Variants of a minibinder against endoribonuclease YbeY

The starting design is a 63-residue minibinder that sits against endoribonuclease YbeY from Bacillota, meeting it with strands, loops and a helix. All structures and binding effects described here come from computation, and none is an experimental finding.

Target sequence: MKIFIQNQQDKVDIDQHISKIIEESIVNTIKVFLEEENFEISVLIVDNSFIKELNRNYRNVNKETDVLSFPIFEFKNGKLLEDIVIMEDEIPLGDIVISIEKAAQQAKEFGHSLEREIAYLTVHSVLHLLGFDHIEEDDRKVMREYEEQILQSMGLTR

Starting binder sequence: LRDRFLVEPYFSARKGHRLAIKRLVNGRFVPVLLIPADATEEEIDAFIEEAEAYFEELERRRR

Predicted structure:
């Protein structure tokens, strides 16, 4: 599995510890559902202005948000629904964009560390790439249970 | 040929704005290729031909 993390903002100082939390969150989420090692996930760390523009362009929502997920393959509840025929050497599982500004704000509002907030948003985003959603109450409950399980396995409980 | 393909926007964290070229397979549009978002209509047509040739080669190998 390959994980690429890029910082494209200067509003919040971040260090390699934040990048390690993102990487661990991805690995610990993926290993619950997938056994293959040739997947790639890319993460872009941005500010509120950048993610607002993406939200407008790709979702028709002119608001900032904490995270955006861009899946490539169709999954349902952690299971791939199609054959992989993409013309790429490494199979891109998807792309995640995190607003570090929004994450810092939410960490303060919720009374926990930035590390815990980043881990949560990353786990949440990977679950979306794997076809989990939270539209229905039953689906939201399943997704929340996985999020809690994974964060707990990382020592990052509420 | 175009009726077997869907071309839609995609955001790549590493490469920025892209277009996903997807081919209809068993009732689903499956991704085959990611191309630059600024590709012209002629370039998109060329990429679709490339994607179809690739898919035909995969089917040929299954026989």
């Amino acid at each position: 599995m390959k994980i690429f993390i890029q910082n494209q903002q200067d509003k919040v100082d971040i260090d390699q510890h934040i990048s390690k939390i993102i990487e661990e969150s991805i690995v610990n989420t993926i290993k619950v559902f997938l056994e293959e090692e040739n997947f790639e996930i890319s993460v872009l760390i941005v500010d509120n202005s950048f993610i607002k523009e993406l939200n407008r362009n790709y979702r028709n929502v002119n608001k900032e948000t904490d995270v955006l997920s861009f899946p490539i393959f169709e999954f349902k509840n952690g299971k791939l629904l199609e054959d992989i025929v993409i013309m790429e050497d490494e199979i891109p599982l998807g792309d995640i964009v995190i607003s570090i500004e929004k994450a810092a704000q939410q960490a303060k509002e919720f009374g926990h560390s930035l590390e815990r907030e980043i881990a949560y948003l990353t786990v949440h985003s990977v679950l979306h790439l794997l076809g989990f959603d939270h539209i229905e109450e039953d689906d939201r409950k399943v997704m929340r249970e996985y999020e809690e399980q994974i964060l707990q396995s990382m020592g990052l409980t509420r | 040929l175009r009726d077997r393909f869907l071309v839609e926007p995609y955001f790549s964290a590493r490469k920025g704005h892209r277009l996903a070229i997807k081919r209809l397979v068993n009732g689903r549009f499956v991704p085959v290729l990611l191309i630059p978002a600024d590709a012209t209509e002629e370039e998109i047509d060329a990429f679709i031909e490339e994607a179809e040739a690739y898919f035909e080669e995969l089917e040929r190998r299954r026989r």

On the binder's first strand, Tyr10 and Phe11 face a largely hydrophobic surface around target Tyr58 and Phe70. Ala13 and Arg14, in the following loop, lie against the target's strands. Binder residues 28 to 33 and the helix meet a long target loop running from Ile72 to Met87. Each step mutates the incumbent, the best design so far, and is compared with it.

Step 1, S12P, is predicted to be strongly deleterious. Binder Ser12, on the first strand, only grazes target Asp95, yet the mutant cannot be placed reliably on the target. Proline restricts the backbone and lacks an amide hydrogen, so it may distort the segment that positions its neighbours.

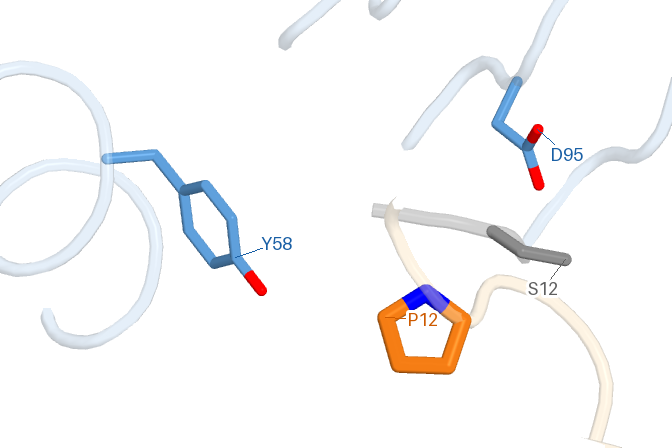
S12P near target Tyr58 and Asp95, with the old side chain gray, the new one orange and target residues blue. Only one of the repeated predictions is pictured each time, with dashes for its possible hydrogen bonds; the discussion ignores those that don't recur across predictions.

With R14V in step 2, computed binding drops sharply. Binder Arg14 rests against target Phe4 and forms a salt bridge with Glu40, whereas the valine variant yields no dependable complex. A short, uncharged side chain probably cannot replace arginine's combination of reach and charge.

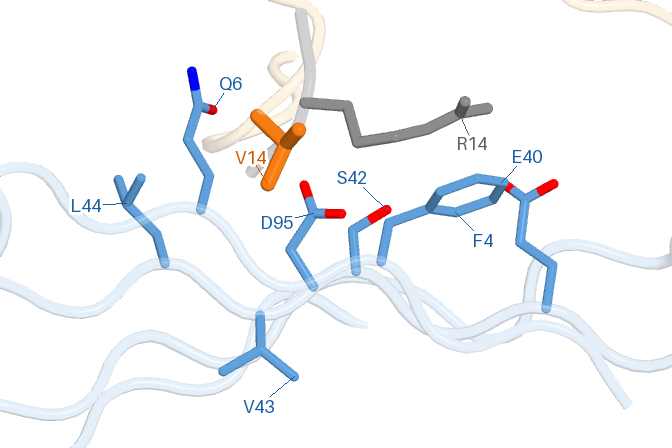
R14V among target residues including Phe4, Glu40 and Ser42.

Step 3 pairs Y10G with L24R, and the modelled interaction gets much weaker. Binder Tyr10 lies against target Phe70, Ile72 and Asp95 and hydrogen-bonds with Tyr58, Phe70 and Asp95, while loop residue Leu24 has no stable contact. No convincing binding mode remains. Loss of the tyrosine is the likelier cause, though the mutations are not separated.

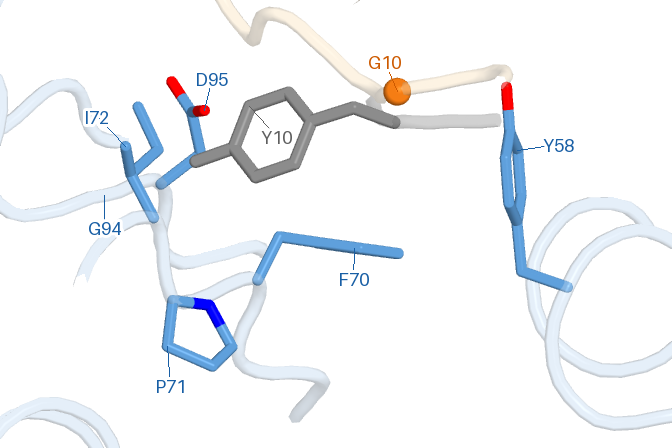
Y10G beside target Tyr58, Phe70, Ile72 and Asp95.

F11M and Y54E, in step 4, are together predicted to be highly deleterious. Binder Phe11 fills a pocket of target Leu44, Phe50, Leu54, Tyr58, Phe70 and Val97. On the binder's helix, Tyr54 touches target Met87 and hydrogen-bonds to the Val85 backbone. The mutant has no trustworthy placement, and losing either ring could be responsible.

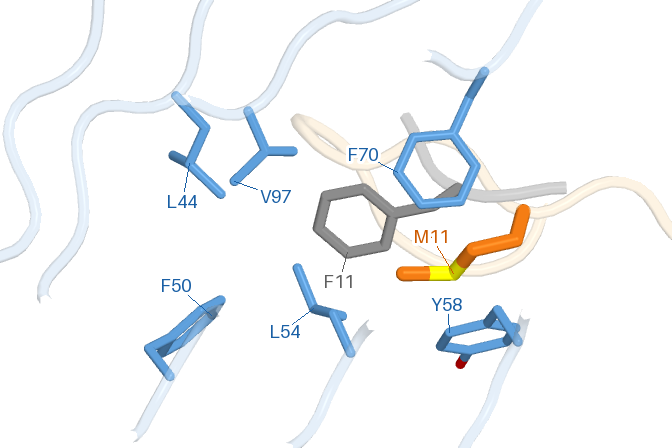
F11M among target Leu44, Phe50, Leu54, Tyr58, Phe70 and Val97.

Step 5 makes R18M, and computed binding goes up. Arginine and methionine alike only brush target Tyr58 from the second strand, so local contacts do not explain the gain. Elsewhere, binder Tyr54 now leans on target Ile86 and hydrogen-bonds to its backbone. This variant replaces the starting design as the incumbent.

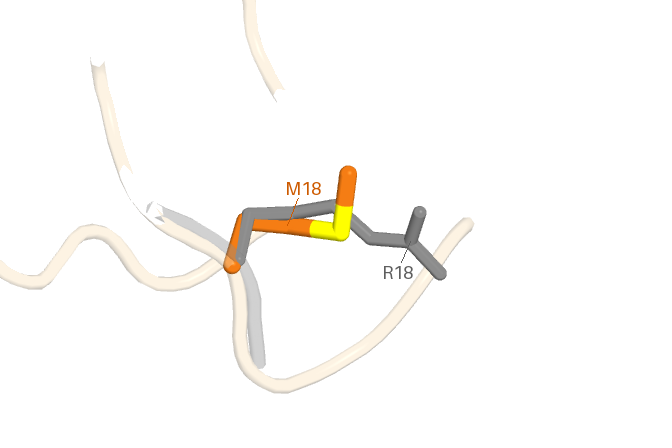
R18M, with no target residue close enough to be drawn.

In step 6, K22E and L34V make the modelled interaction weaker. Position 22, on the second strand, loses its faint contact with target Ile72, and position 34, on the third, trades a faint contact with Ile72 for one with Ile86. These small shifts explain little, although glutamate may be a poor match for the acidic target loop.

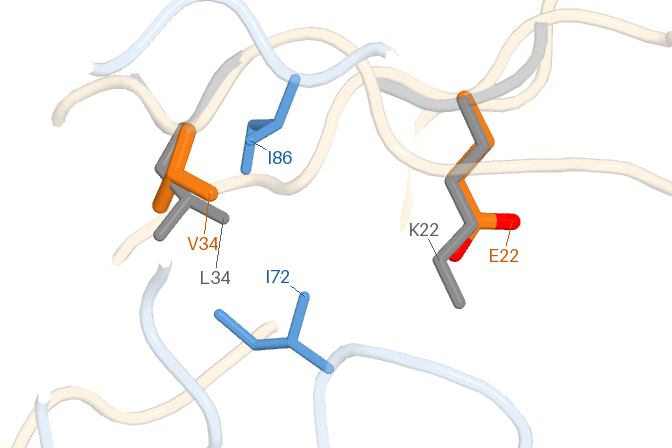
K22E and L34V near target Ile72 and Ile86.

Step 7 combines V30P and L58E and is predicted to be neutral. In the binder's loop, Pro30 keeps valine's contact with target Glu82 and adds Val85. Binder Asn26 gains a hydrogen bond to target Asp83, and Arg28 gains one to the Leu81 backbone and rests on Glu82. On the helix, however, position 58 lets go of target Val85 and Arg62 loses a salt bridge with Asp83. Gains and losses may cancel, and neither mutation is kept.

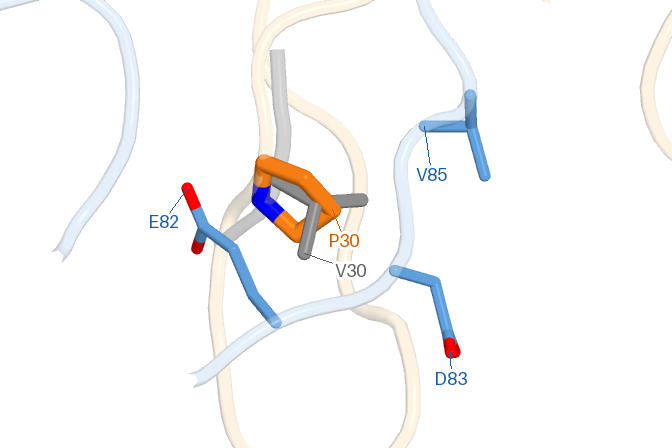
V30P beside target Glu82, Asp83 and Val85.

After V32Y and L58M in step 8, computed binding goes down. Binder Val32, on the third strand, contacts target Met87 and pairs with it backbone to backbone, but Tyr32 merely skims Ile86. Met58 lacks leucine's contact with target Val85, binder Leu33 and Glu50 leave Met87, and Tyr54 loses its hydrogen bond to Ile86. The bulky tyrosine may be prying the strand from the target loop.

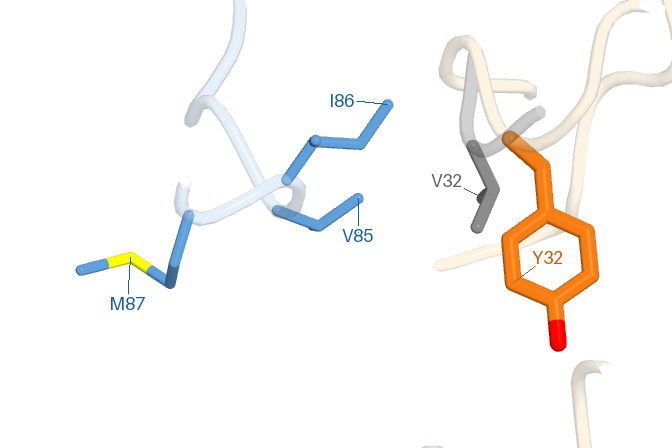
V32Y next to target Val85, Ile86 and Met87.

Step 9 introduces H17Y and L33F, which leave the modelled interaction far weaker. On the second strand, Tyr17 touches target Leu54 and Tyr58 but lacks histidine's hydrogen bond to Tyr58. Phe33 stays on target Met87, as leucine does, yet binder Glu50 loses Met87 and Tyr54 loses Ile86. The missing hydrogen bond and crowding of the helix are both plausible causes.

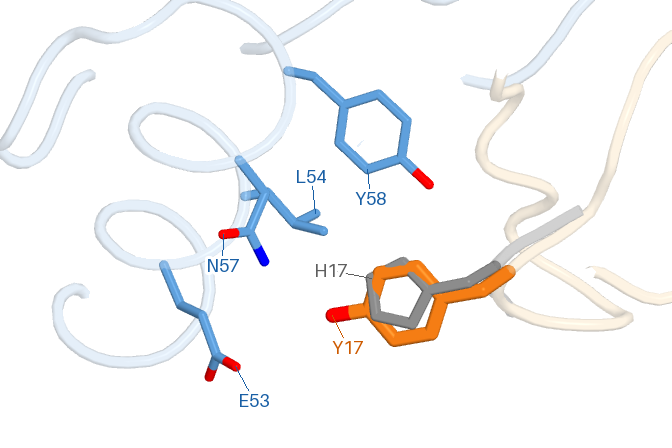
H17Y near target Glu53, Leu54, Asn57 and Tyr58.

A13K with R14I, step 10, is predicted to be severely deleterious. Binder Ala13 nestles among target Ser42, Val43, Leu44 and Asp95, with a backbone hydrogen bond to Asp95. No reliable complex emerges for the mutant. Lysine probably needs more room than this site offers, and isoleucine cannot reproduce the salt bridge from Arg14 to target Glu40.

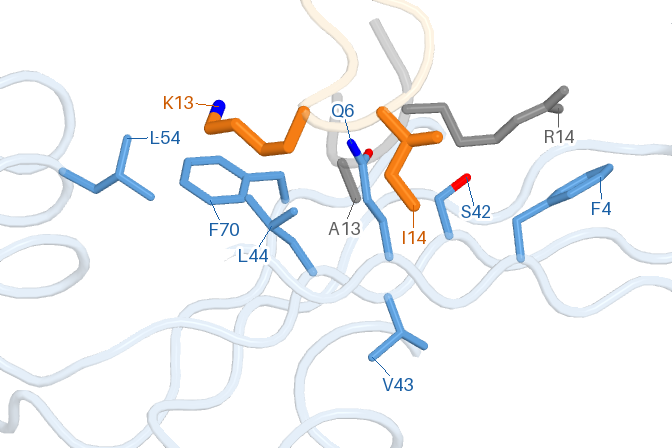
A13K and R14I with target residues including Phe4, Ser42, Val43 and Leu44.

Step 11, L58I, leaves computed binding essentially unchanged. Isoleucine touches target Val85 more lightly than leucine, which suggests that this helix position tolerates a looser hydrophobic fit. The incumbent keeps Leu58.

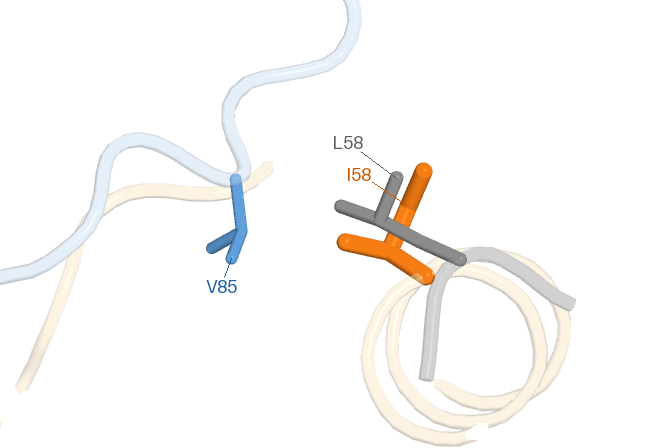
L58I beside target Val85.

Step 12 joins V30P to E59M, and the modelled interaction gets stronger. Pro30 again reaches target Val85 as well as Glu82. The hydrogen bonds from binder Asn26 and Arg28 reappear and Val25 settles against target Asp83, although Arg62 again loses its salt bridge. Helix position 59 has no lasting contact before or after. Proline may organize the loop, this time with Leu58 retained, but a contribution from Met59 cannot be excluded. Both mutations enter the incumbent.

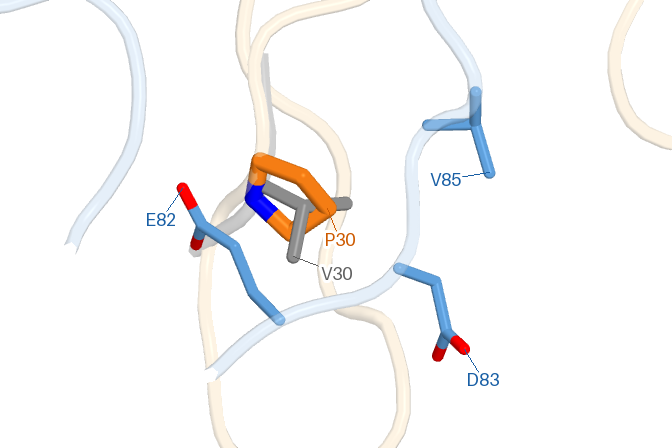
V30P with target Glu82, Asp83 and Val85.

With A13W and M18Y in step 13, computed binding falls steeply. Trp13 keeps target Leu44 and Asp95 but exchanges Ser42 and Val43 for Phe50 and Leu54, and alanine's backbone hydrogen bond disappears. Tyr18 lacks methionine's light touch on target Tyr58. Binder Pro9 also loses Tyr58, and Tyr10 its hydrogen bonds to target Asp95. Tryptophan appears to intrude on the pocket used by Phe11 and unseat the first strand.

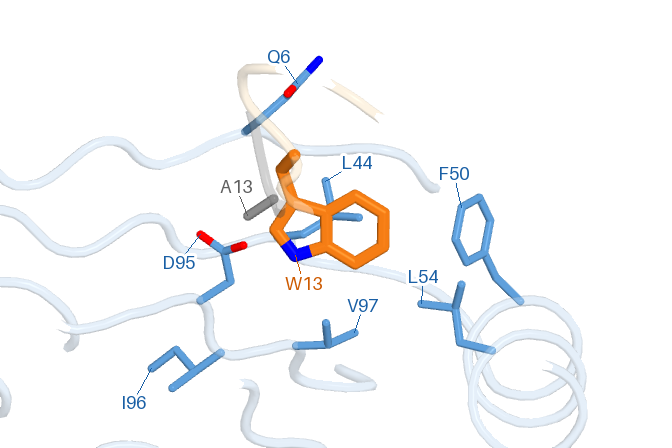
A13W among target residues including Leu44, Phe50, Leu54 and Asp95.

Step 14, F11L plus R14Q, is predicted to be strongly deleterious. Of the target pocket that phenylalanine fills, Leu11 reaches only Tyr58 and Phe70. Gln14 stays on target Phe4 but gives up Ser42 and the Glu40 salt bridge. An underfilled pocket and a missing charge probably both contribute.

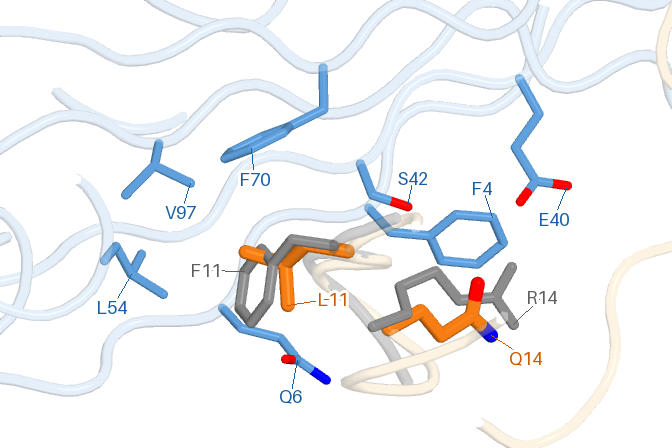
F11L and R14Q with target residues including Phe4, Glu40, Leu54 and Phe70.

In step 15, A20L and F55V are together predicted to be beneficial. Leu20 extends from the second strand just far enough to graze target Ile72, which alanine does not, and Val55 on the helix preserves phenylalanine's contact with target Val85. Binder Pro31 gains target Ile86, while Leu33 leaves Met87 and Tyr54 stops leaning on Ile86. The contacts offer no clear explanation, though one larger and one smaller side chain may repack the binder. Both are carried forward.

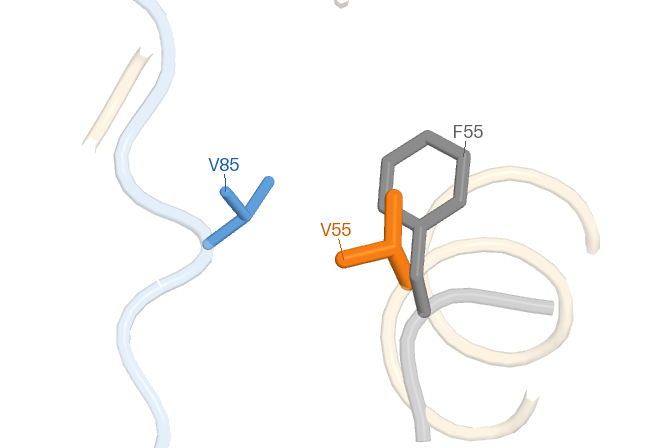
F55V beside target Val85.

Step 16 makes V25R and R62L, and the modelled interaction weakens greatly. Binder Val25 rests on target Asp83 and Arg62 hydrogen-bonds to the Ile84 backbone, but neither replacement holds a contact. Binder Asn26 and Arg28 also lose their polar links to target Asp83, Glu74 and Leu81. New contacts from binder Lys22 to target Ile72 and Glu82, and from Phe29 to Val85, suggest a rearrangement that fails to compensate.

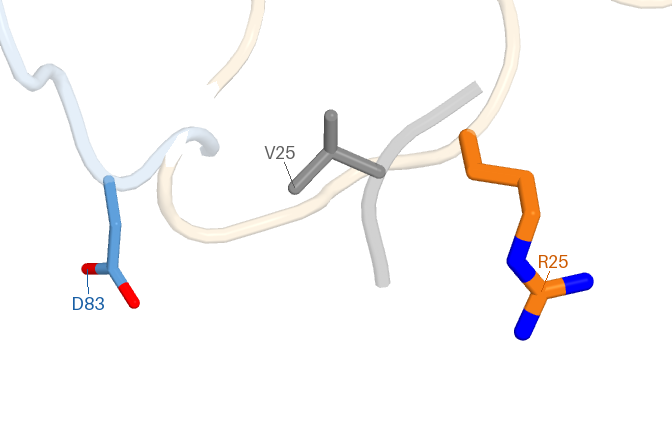
V25R near target Asp83.

R14M and V32N, in step 17, send computed binding far down. Met14 exchanges target Phe4 and Glu40 for Gln6, Ser42 and a backbone hydrogen bond to Asp95. Asn32 loses the pairing with target Met87 and only brushes Val85 and Ile86. Despite some new contacts elsewhere, binder Pro9 loses target Tyr58, and Tyr10 loses hydrogen bonds to Tyr58 and the Asp95 backbone. Both parts of the interface seem disturbed.

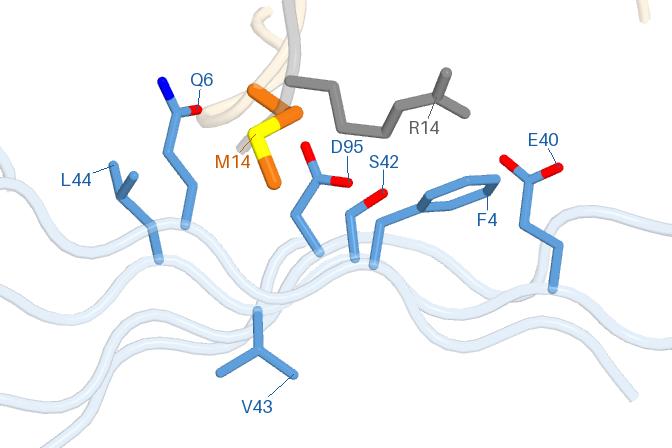
R14M among target residues including Phe4, Gln6, Glu40, Ser42 and Asp95.

Step 18 couples R14F with V25E and is predicted to be highly deleterious. The mutant finds no credible position on the target. Phenylalanine cannot form arginine's salt bridge with target Glu40, and glutamate puts a negative charge where valine meets target Asp83, so either could be at fault.

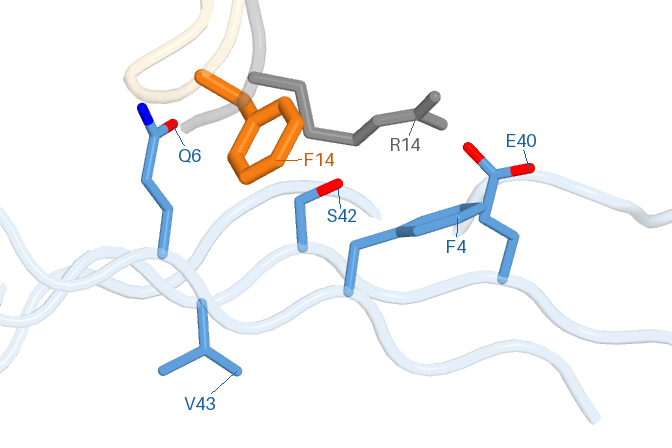
R14F near target Phe4, Gln6, Glu40, Ser42 and Val43.

With F29Y in step 19, the modelled interaction stays about the same. Either ring only skims target Glu82 from the binder's loop, and the added hydroxyl finds no evident partner. The incumbent keeps Phe29.

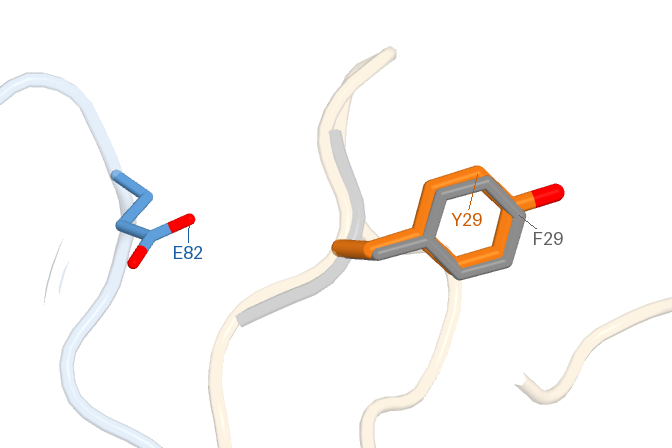
F29Y beside target Glu82.

The best design overall is the incumbent from step 15, which carries R18M, A20L, V30P, F55V and E59M. Its predicted binding is far stronger than that of the starting design.

Final binder sequence: LRDRFLVEPYFSARKGHMLLIKRLVNGRFPPVLLIPADATEEEIDAFIEEAEAYVEELMRRRR

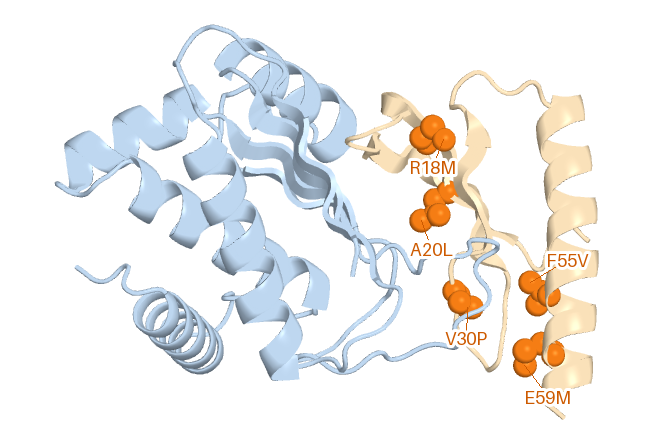
The final complex, with the target pale blue, the binder pale orange and side chains that differ from the start as orange spheres.

Against this target, the predictions favor a binder that presents Tyr10 for hydrogen bonding around target Asp95, Phe11 to fill the hydrophobic pocket, a small Ala13 against the target's strands, and Arg14 to span target Phe4 and Glu40. They also favor His17 as a hydrogen-bond partner for target Tyr58. Of these preferences, only arginine is supported by a single mutation; the rest are inferred from pairs.

Along the target's long loop, the predictions favor Val32 paired with the backbone of target Met87, Tyr54 beside it, and hydrophobic side chains at binder positions 55 and 58 facing target Val85. The preferred binder loop has Pro30, with Val25, Asn26 and Arg28 meeting the target's acidic residues, and Arg62 adds a hydrogen bond from the helix. Computed gains come with nonpolar mutations at or beyond the rim of the interface. The changes to avoid, by the same predictions, are proline at binder position 12, loss of the rings at 10 and 11 or the charge at 14, added bulk at 13, 32 or 33, and charge at 25.